A single helical tyrosine stands out among the strands and loops that make up this site on the target, a lysis protein. The binder is a 125-residue nanobody modelled against it.

Target sequence: MGNFGNYFIFIMAFVAIIDRFIFRRKSVEILSIGDAVVKESAIAFPVSLRVKRSWVSNAQIEYWLQDLKNPSVVISGKTRPVDASKRGEREEYLLIDTKYLEPTKWDLKVTLTNGNCRLNPLYRIFPINDCIERQFTVEKRKGDWDVK

Starting nanobody: EVQLVESGGGLVQPGGSLRLSCAASGVTLPIIVMGWFRQAPGKGREFVATHLSIGGSSRTNYADSVKGRFTISRDNAGNSVYLQMNSLRAEDTAVYYCLFNLRNDYYNARGEKYWGQGTQVTVSS

The predicted pose of the binder on its target:
Amino acid sequence: MGNFGNYFIFIMAFVAIIDRFIFRRKSVEILSIGDAVVKESAIAFPVSLRVKRSWVSNAQIEYWLQDLKNPSVVISGKTRPVDASKRGEREEYLLIDTKYLEPTKWDLKVTLTNGNCRLNPLYRIFPINDCIERQFTVEKRKGDWDVK
Amino acid sequence: EVQLVESGGGLVQPGGSLRLSCAASGVTLPIIVMGWFRQAPGKGREFVATHLSIGGSSRTNYADSVKGRFTISRDNAGNSVYLQMNSLRAEDTAVYYCLFNLRNDYYNARGEKYWGQGTQVTVSS
């Protein structure tokens, strides 16, 4: 009785370890950072995501900008959830208020954390981080922002 | 209140080494940047090194004049930053200031900067 239950637990633990550390499944992945969109008081950075087939989604996104000329200057946003209820590609818009920007080169870093899977709890303990970076040059011409 | 205390400065011969320390107290917000700046007599404050820690990752940046000679590191358990300075030169003589940049409570805002009072490093034969 107990020997059979022990083998079952061992097999399930082995499968969970193989899944997390060899297969490394993601429920949401980052595809790209698109060209910035300049708005009246903010700059929007579109980030393309793909929601894979997954019913468990506690994917979280975080972003920050570091000034490449003055690396002690960082603008950051709070970690927030990503809506992953439907499969497919979608865009998330990451906003930066122009009052915090200066005309210089910035490095935008976006981190996506996949930390939940119903069937395999190892993903909660050891979440998968996905990140992407893109550099932008911000200029101000005649009172208008220009981001390349 | 946030207070930063530098230590480890002093007089050293050219080619020598020093290790600067900076400890923070009163910190209630996450520290996202720890760094070192220096100011030589009659000059402006210049960047030396930073350690960025955010999102479970880290990045270091160095001024070109100190790359390969200076190493910034952070205490895993605490709110302390270190600057290991090797192969010191006369032009490294300055008051060294530590900087902590704390994450603001507001979204899409610059972090709050806190400066130490400085520690003198003198490189002279």

Every structure and every verdict on binding here is computed, not measured. Residues are numbered sequentially along each chain, without an antibody scheme. Edits are always to the binder, and the starting design is the first running best.

## Step 1: Tyr107Pro

Tyr107, in CDR3, rests against target Lys78. With proline there, the design ranks worse and has no reliable pose. Proline may restrict the loop's backbone unfavorably.

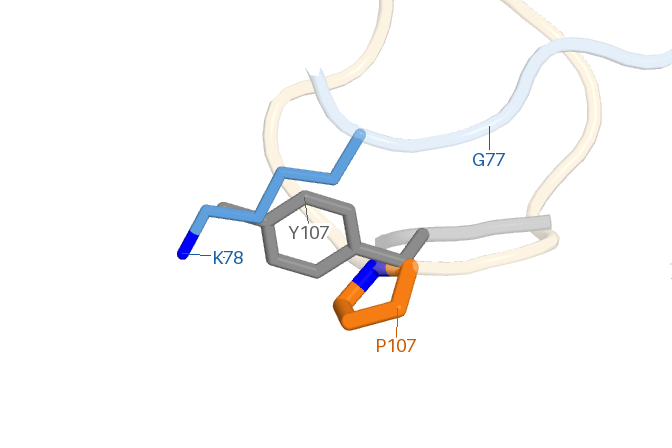
Tyr107Pro is shown with the old side chain gray, the new one orange, and target Gly77 and Lys78 blue. These views use one predicted model apiece and draw its polar contacts as dashes; some don't hold up in repeat predictions, and the text doesn't count them.

## Step 2: Edits in CDR2 and CDR3

Thr50Ala and Ile54Val trim residues that touch target Pro71 and Ser72, and Trp64, respectively. Arg103Ile replaces an arginine that salt-bridges to target Glu62 and hydrogen-bonds to the Gly77 backbone, while Ala109Lys enlarges a residue against target Tyr100. The combination ranks far worse and cannot be placed with confidence. Lost polar contacts or crowding could be responsible, but no edit is isolated.

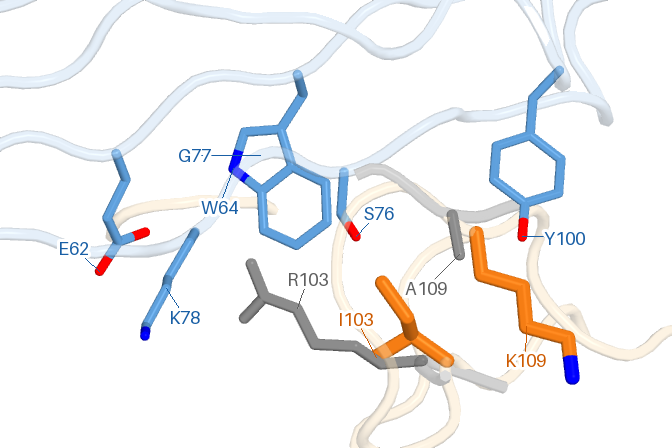
Arg103Ile and Ala109Lys appear with target Glu62, Gly77 and Tyr100.

## Step 3: Asn108Gly

Asn108 hydrogen-bonds to target Tyr63 and the backbones of Ser76 and Leu95. Glycine ranks worse, and no dependable pose emerges. Removing the side chain probably costs polar contacts and loosens the loop.

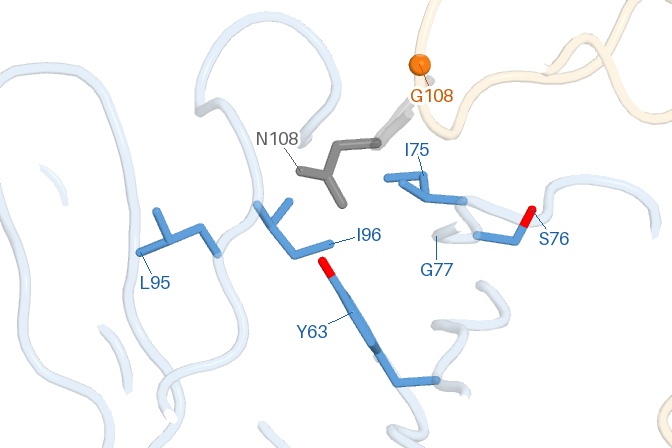
Asn108Gly is laid onto the earlier pose, near target Tyr63, Ser76 and Leu95.

## Step 4: Edits in all three CDRs

Val33Trp enlarges a residue touching target Ser72. It comes with Thr50Asn, Ile54Met and Arg103Lys, at positions facing target Pro71 and Ser72, Trp64, and Glu62 and Gly77. The variant ranks worse, its placement uncertain. Tryptophan may be too bulky, though any of the four could be at fault.

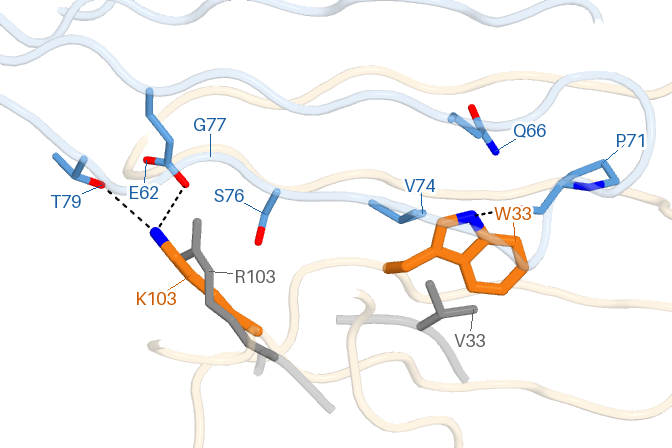
Arg103Lys and Val33Trp are shown with target Glu62, Pro71, Val74 and Gly77.

## Step 5: Arg110Phe

Arg110 lies against target Tyr100, hydrogen-bonds to its backbone and forms a salt bridge with Glu102. Substituting phenylalanine gives a design that ranks worse and lacks a convincing pose. A ring can pack but cannot supply either polar interaction, which likely explains the loss.

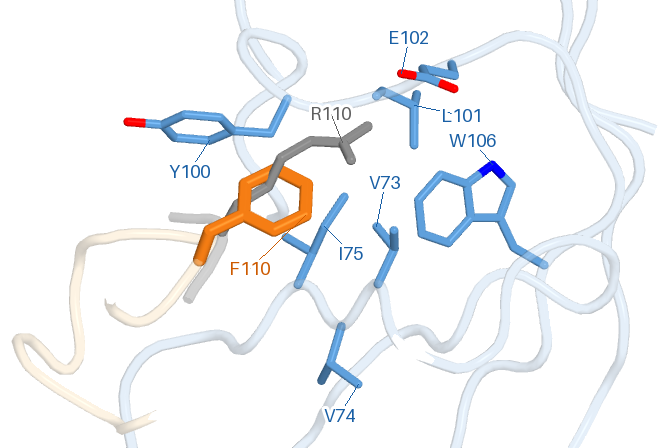
Arg110Phe appears beside target Val73, Tyr100 and Glu102.

## Step 6: Arg103Tyr

Arg103, the partner of target Glu62 and Gly77, now changes alone. Tyrosine ranks worse. With no trustworthy pose, one can only infer that a flexible, positive side chain suits this spot better than a rigid ring.

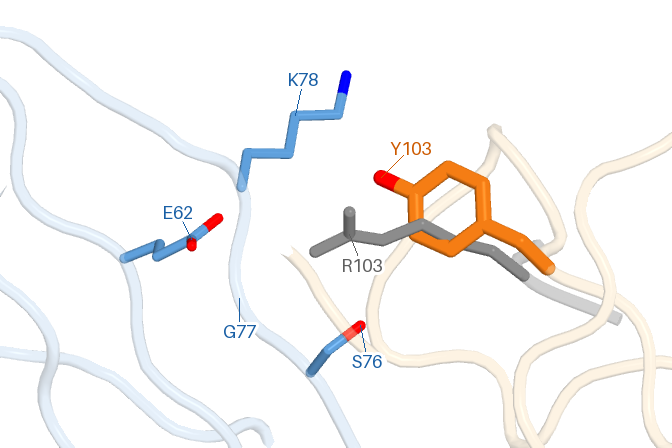
Arg103Tyr is drawn with target Glu62, Ser76 and Gly77.

## Step 7: Tyr107Ile

Isoleucine replaces the tyrosine against target Lys78. The design ranks about the same, so the start remains the running best. Isoleucine keeps the contact, suggesting that neither the ring nor its hydroxyl is essential.

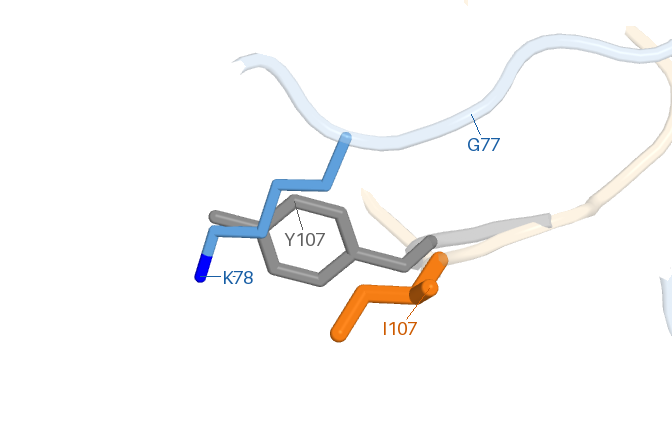
Tyr107Ile sits beside target Gly77 and Lys78.

## Step 8: Arg59His

Arg59, in CDR2, hydrogen-bonds to target Gln66 and pairs with Asp107 and Glu133, although the target's positive Lys109 is close. The histidine variant ranks worse and finds no reliable pose. Shorter and mostly neutral, histidine is probably a poorer partner for the acids.

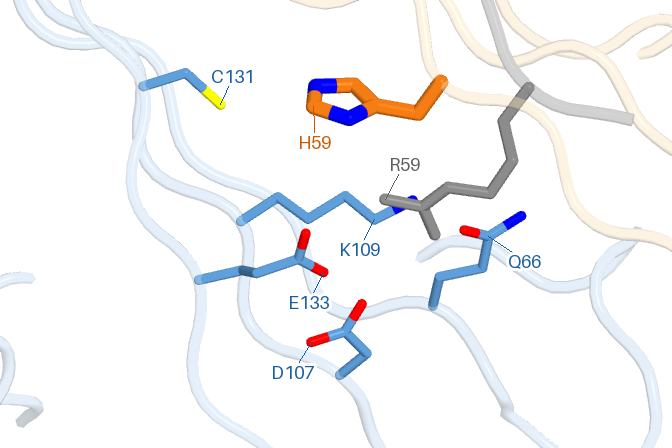
Arg59His is shown among target Gln66, Asp107, Lys109 and Glu133.

## Step 9: Four nonpolar replacements

Ile32Leu, Ile54Val and Tyr107Pro alter residues touching target Val74, Trp64 and Lys78, respectively. Lys113Phe replaces a lysine that only grazes target Ser72 and Val73. Together they rank better, and all four enter the running best.

The first three keep their partners, Val54 adds a backbone hydrogen bond to target Lys109, and Phe113 settles against target Ser72 and Val73. Arg103 loses its salt bridge to target Glu62, and Asn108 its bond to target Leu95. Since proline alone was unfavorable, the other edits plausibly compensate, but their shares are unknown.

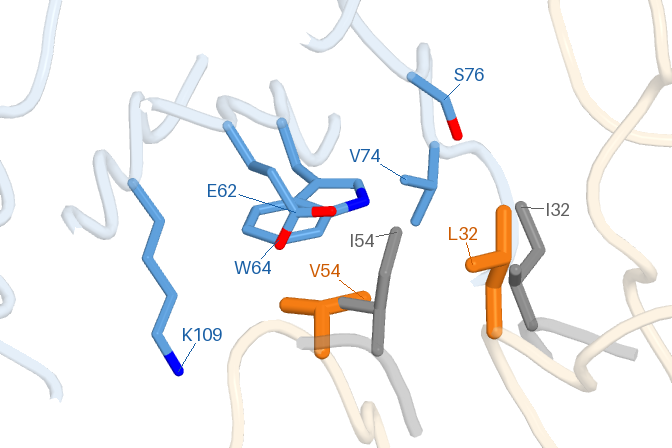
Ile54Val and Ile32Leu appear with target Trp64, Val74 and Lys109.

## Step 10: Val54Ser

Val54 contacts target Trp64, and its backbone bonds to Lys109. With serine, the design ranks far worse and has no credible pose. Serine could offer the same backbone bond, so the likely loss is nonpolar packing against the indole ring.

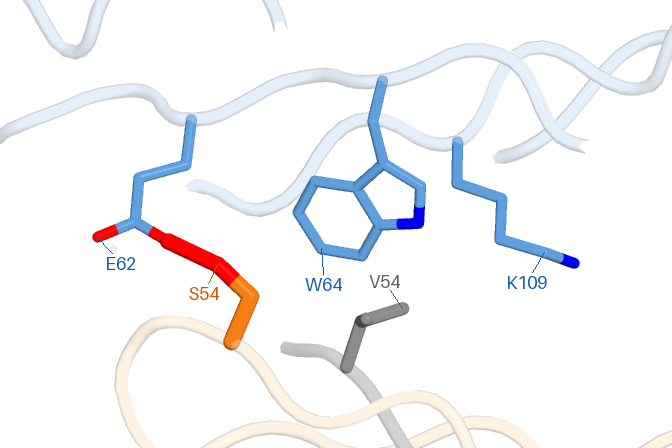
Val54Ser is drawn near target Glu62, Trp64 and Lys109.

## Step 11: Leu52 and three CDR3 positions

Leu52Ile changes a residue against target Gln66, and Arg110Tyr one engaging target Val73, Tyr100 and Glu102. Asn101Asp and Gly111Asn alter residues bonded to the target backbone at Ser72 and Val74, respectively. This set ranks far worse, leaving the pose unresolved. Losing Arg110 may contribute, as in step 5, and a side chain at 111 could disturb backbone pairing, but the effects cannot be separated.

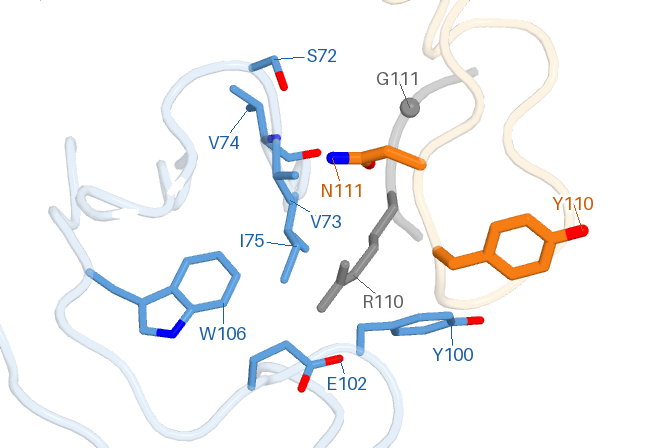
Arg110Tyr and Gly111Asn are laid onto the earlier pose, with target Val74, Tyr100 and Glu102.

## Step 12: Pro107His

Pro107 leans on target Lys78. Histidine ranks better and is carried forward. It makes no consistent target contact in this model, so contacts do not explain the gain; relief of proline's backbone constraint might.

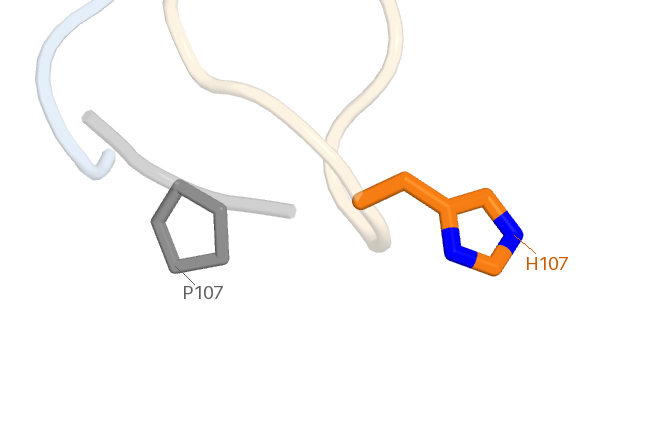
Pro107His is shown with the old binder laid onto the new pose and no target residue near enough to draw.

## Step 13: Asn108Gly in a new background

In the running best, Asn108 merely brushes target Tyr100. Changing it to glycine again ranks worse. Gly108 pairs with the backbone of target Ser76, while Ala109 loses that pairing. Arg103 regains target Glu62 and Arg110 reaches target Ile75, but added loop flexibility may outweigh these gains.

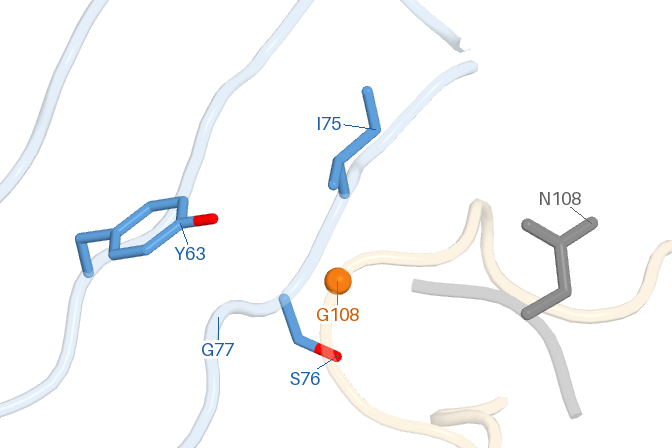
Asn108Gly appears near target Tyr63, Ile75 and Ser76, with the old binder laid onto the new pose.

## Step 14: Ser57Phe

Ser57, in CDR2, hydrogen-bonds to target Lys109. The phenylalanine variant ranks better and becomes the running best. Its ring spreads over target Lys109, Val110, Cys131 and Glu133, and binder Leu52 also meets Lys109. This broader packing apparently outweighs the loss of serine's bond and of Arg59's links to target Gln66 and Asp107.

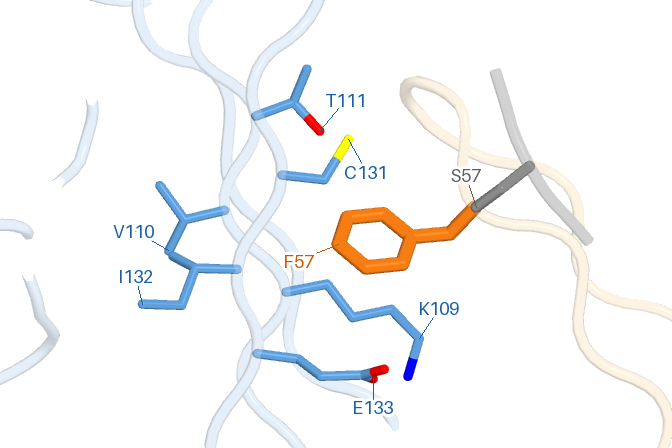
Ser57Phe is shown with target Lys109, Val110, Cys131 and Glu133.

## Step 15: Phe113Leu

Phe113 lies against target Ser72 and Val73. Leucine leaves the ranking essentially unchanged, and phenylalanine stays. The smaller residue only skims Ser72, which suggests that the ring's packing contributes little here.

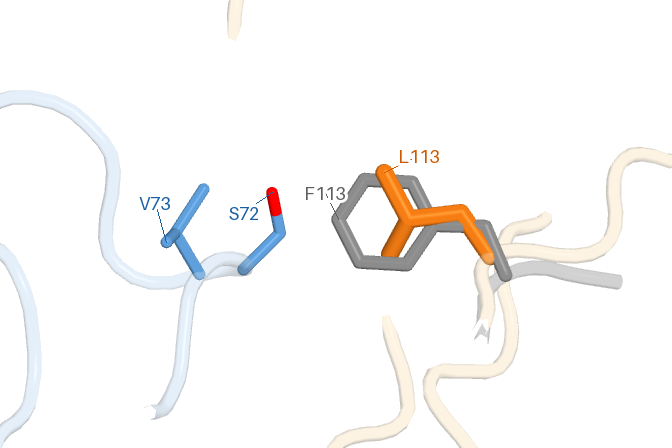
Phe113Leu appears beside target Ser72 and Val73.

## Step 16: Three reversions and an aspartate

Val54Ile, His107Pro and Phe113Lys restore earlier residues at positions now touching target Trp64, Lys78, and Ser72 and Val73, respectively. Tyr106Asp changes a residue with no persistent contact. The result ranks far worse and is set aside.

Ile54 still meets target Trp64 and Asp106 hydrogen-bonds to target Tyr100, but Pro107 and Lys113 make only glancing contacts. CDR2 gains contacts with target Trp64 and Asp107 yet loses Val110, and CDR1 loses target Val74 and Ser72. The binder may have shifted, with no single edit identifiable as the cause.

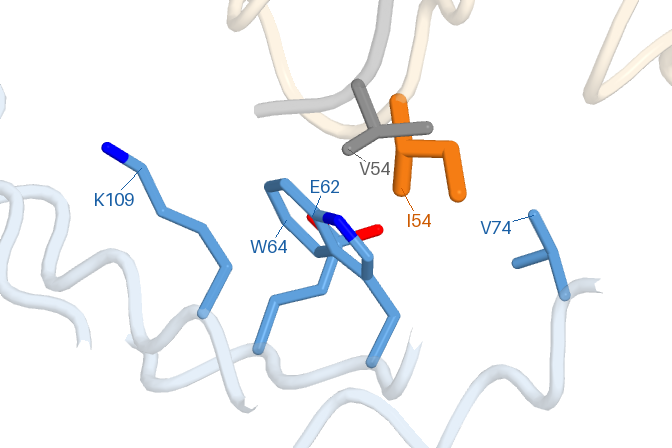
Val54Ile is drawn with target Trp64, Val74 and Lys109.

## The resulting design

The overall best is the design from step 14: EVQLVESGGGLVQPGGSLRLSCAASGVTLPILVMGWFRQAPGKGREFVATHLSVGGFSRTNYADSVKGRFTISRDNAGNSVYLQMNSLRAEDTAVYYCLFNLRNDYHNARGEFYWGQGTQVTVSS

It carries Ile32Leu, Ile54Val, Ser57Phe, Tyr107His and Lys113Phe. It ranks far better than the start, with moderate confidence in its predicted interface.

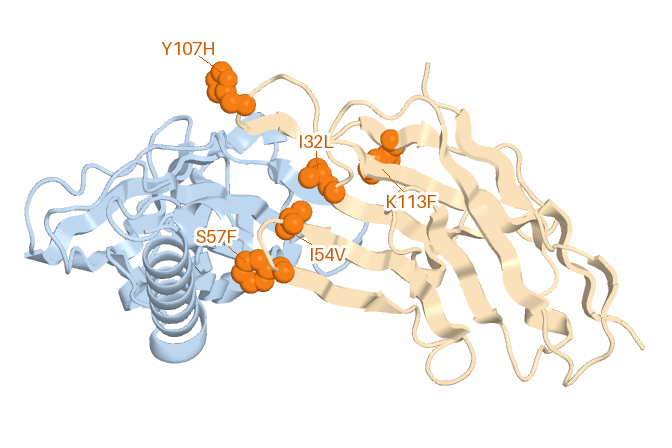
The whole complex shows the target in pale blue and the binder in pale orange, with side chains that differ from the start as orange spheres.

The predictions favor a CDR3 that pairs its backbone with the target strand at Val74 and Ser76, using Asn108, Ala109 and Gly111. Around that pairing, they favor arginine at binder position 110, against target Tyr100 and Glu102, and at 103, beside target Gly77. In CDR2, they favor a nonpolar residue such as valine at 54 against target Trp64, phenylalanine at 57 over target Lys109 and Cys131, and arginine at 59 near target Glu133.

Binder positions 107 and 113 appear more tolerant, although proline at 107 ranks below both tyrosine and histidine in direct comparisons. The other choices the predictions discourage are serine at 54, histidine at 59, glycine at 108, and aromatic rings in place of the arginines at 103 and 110.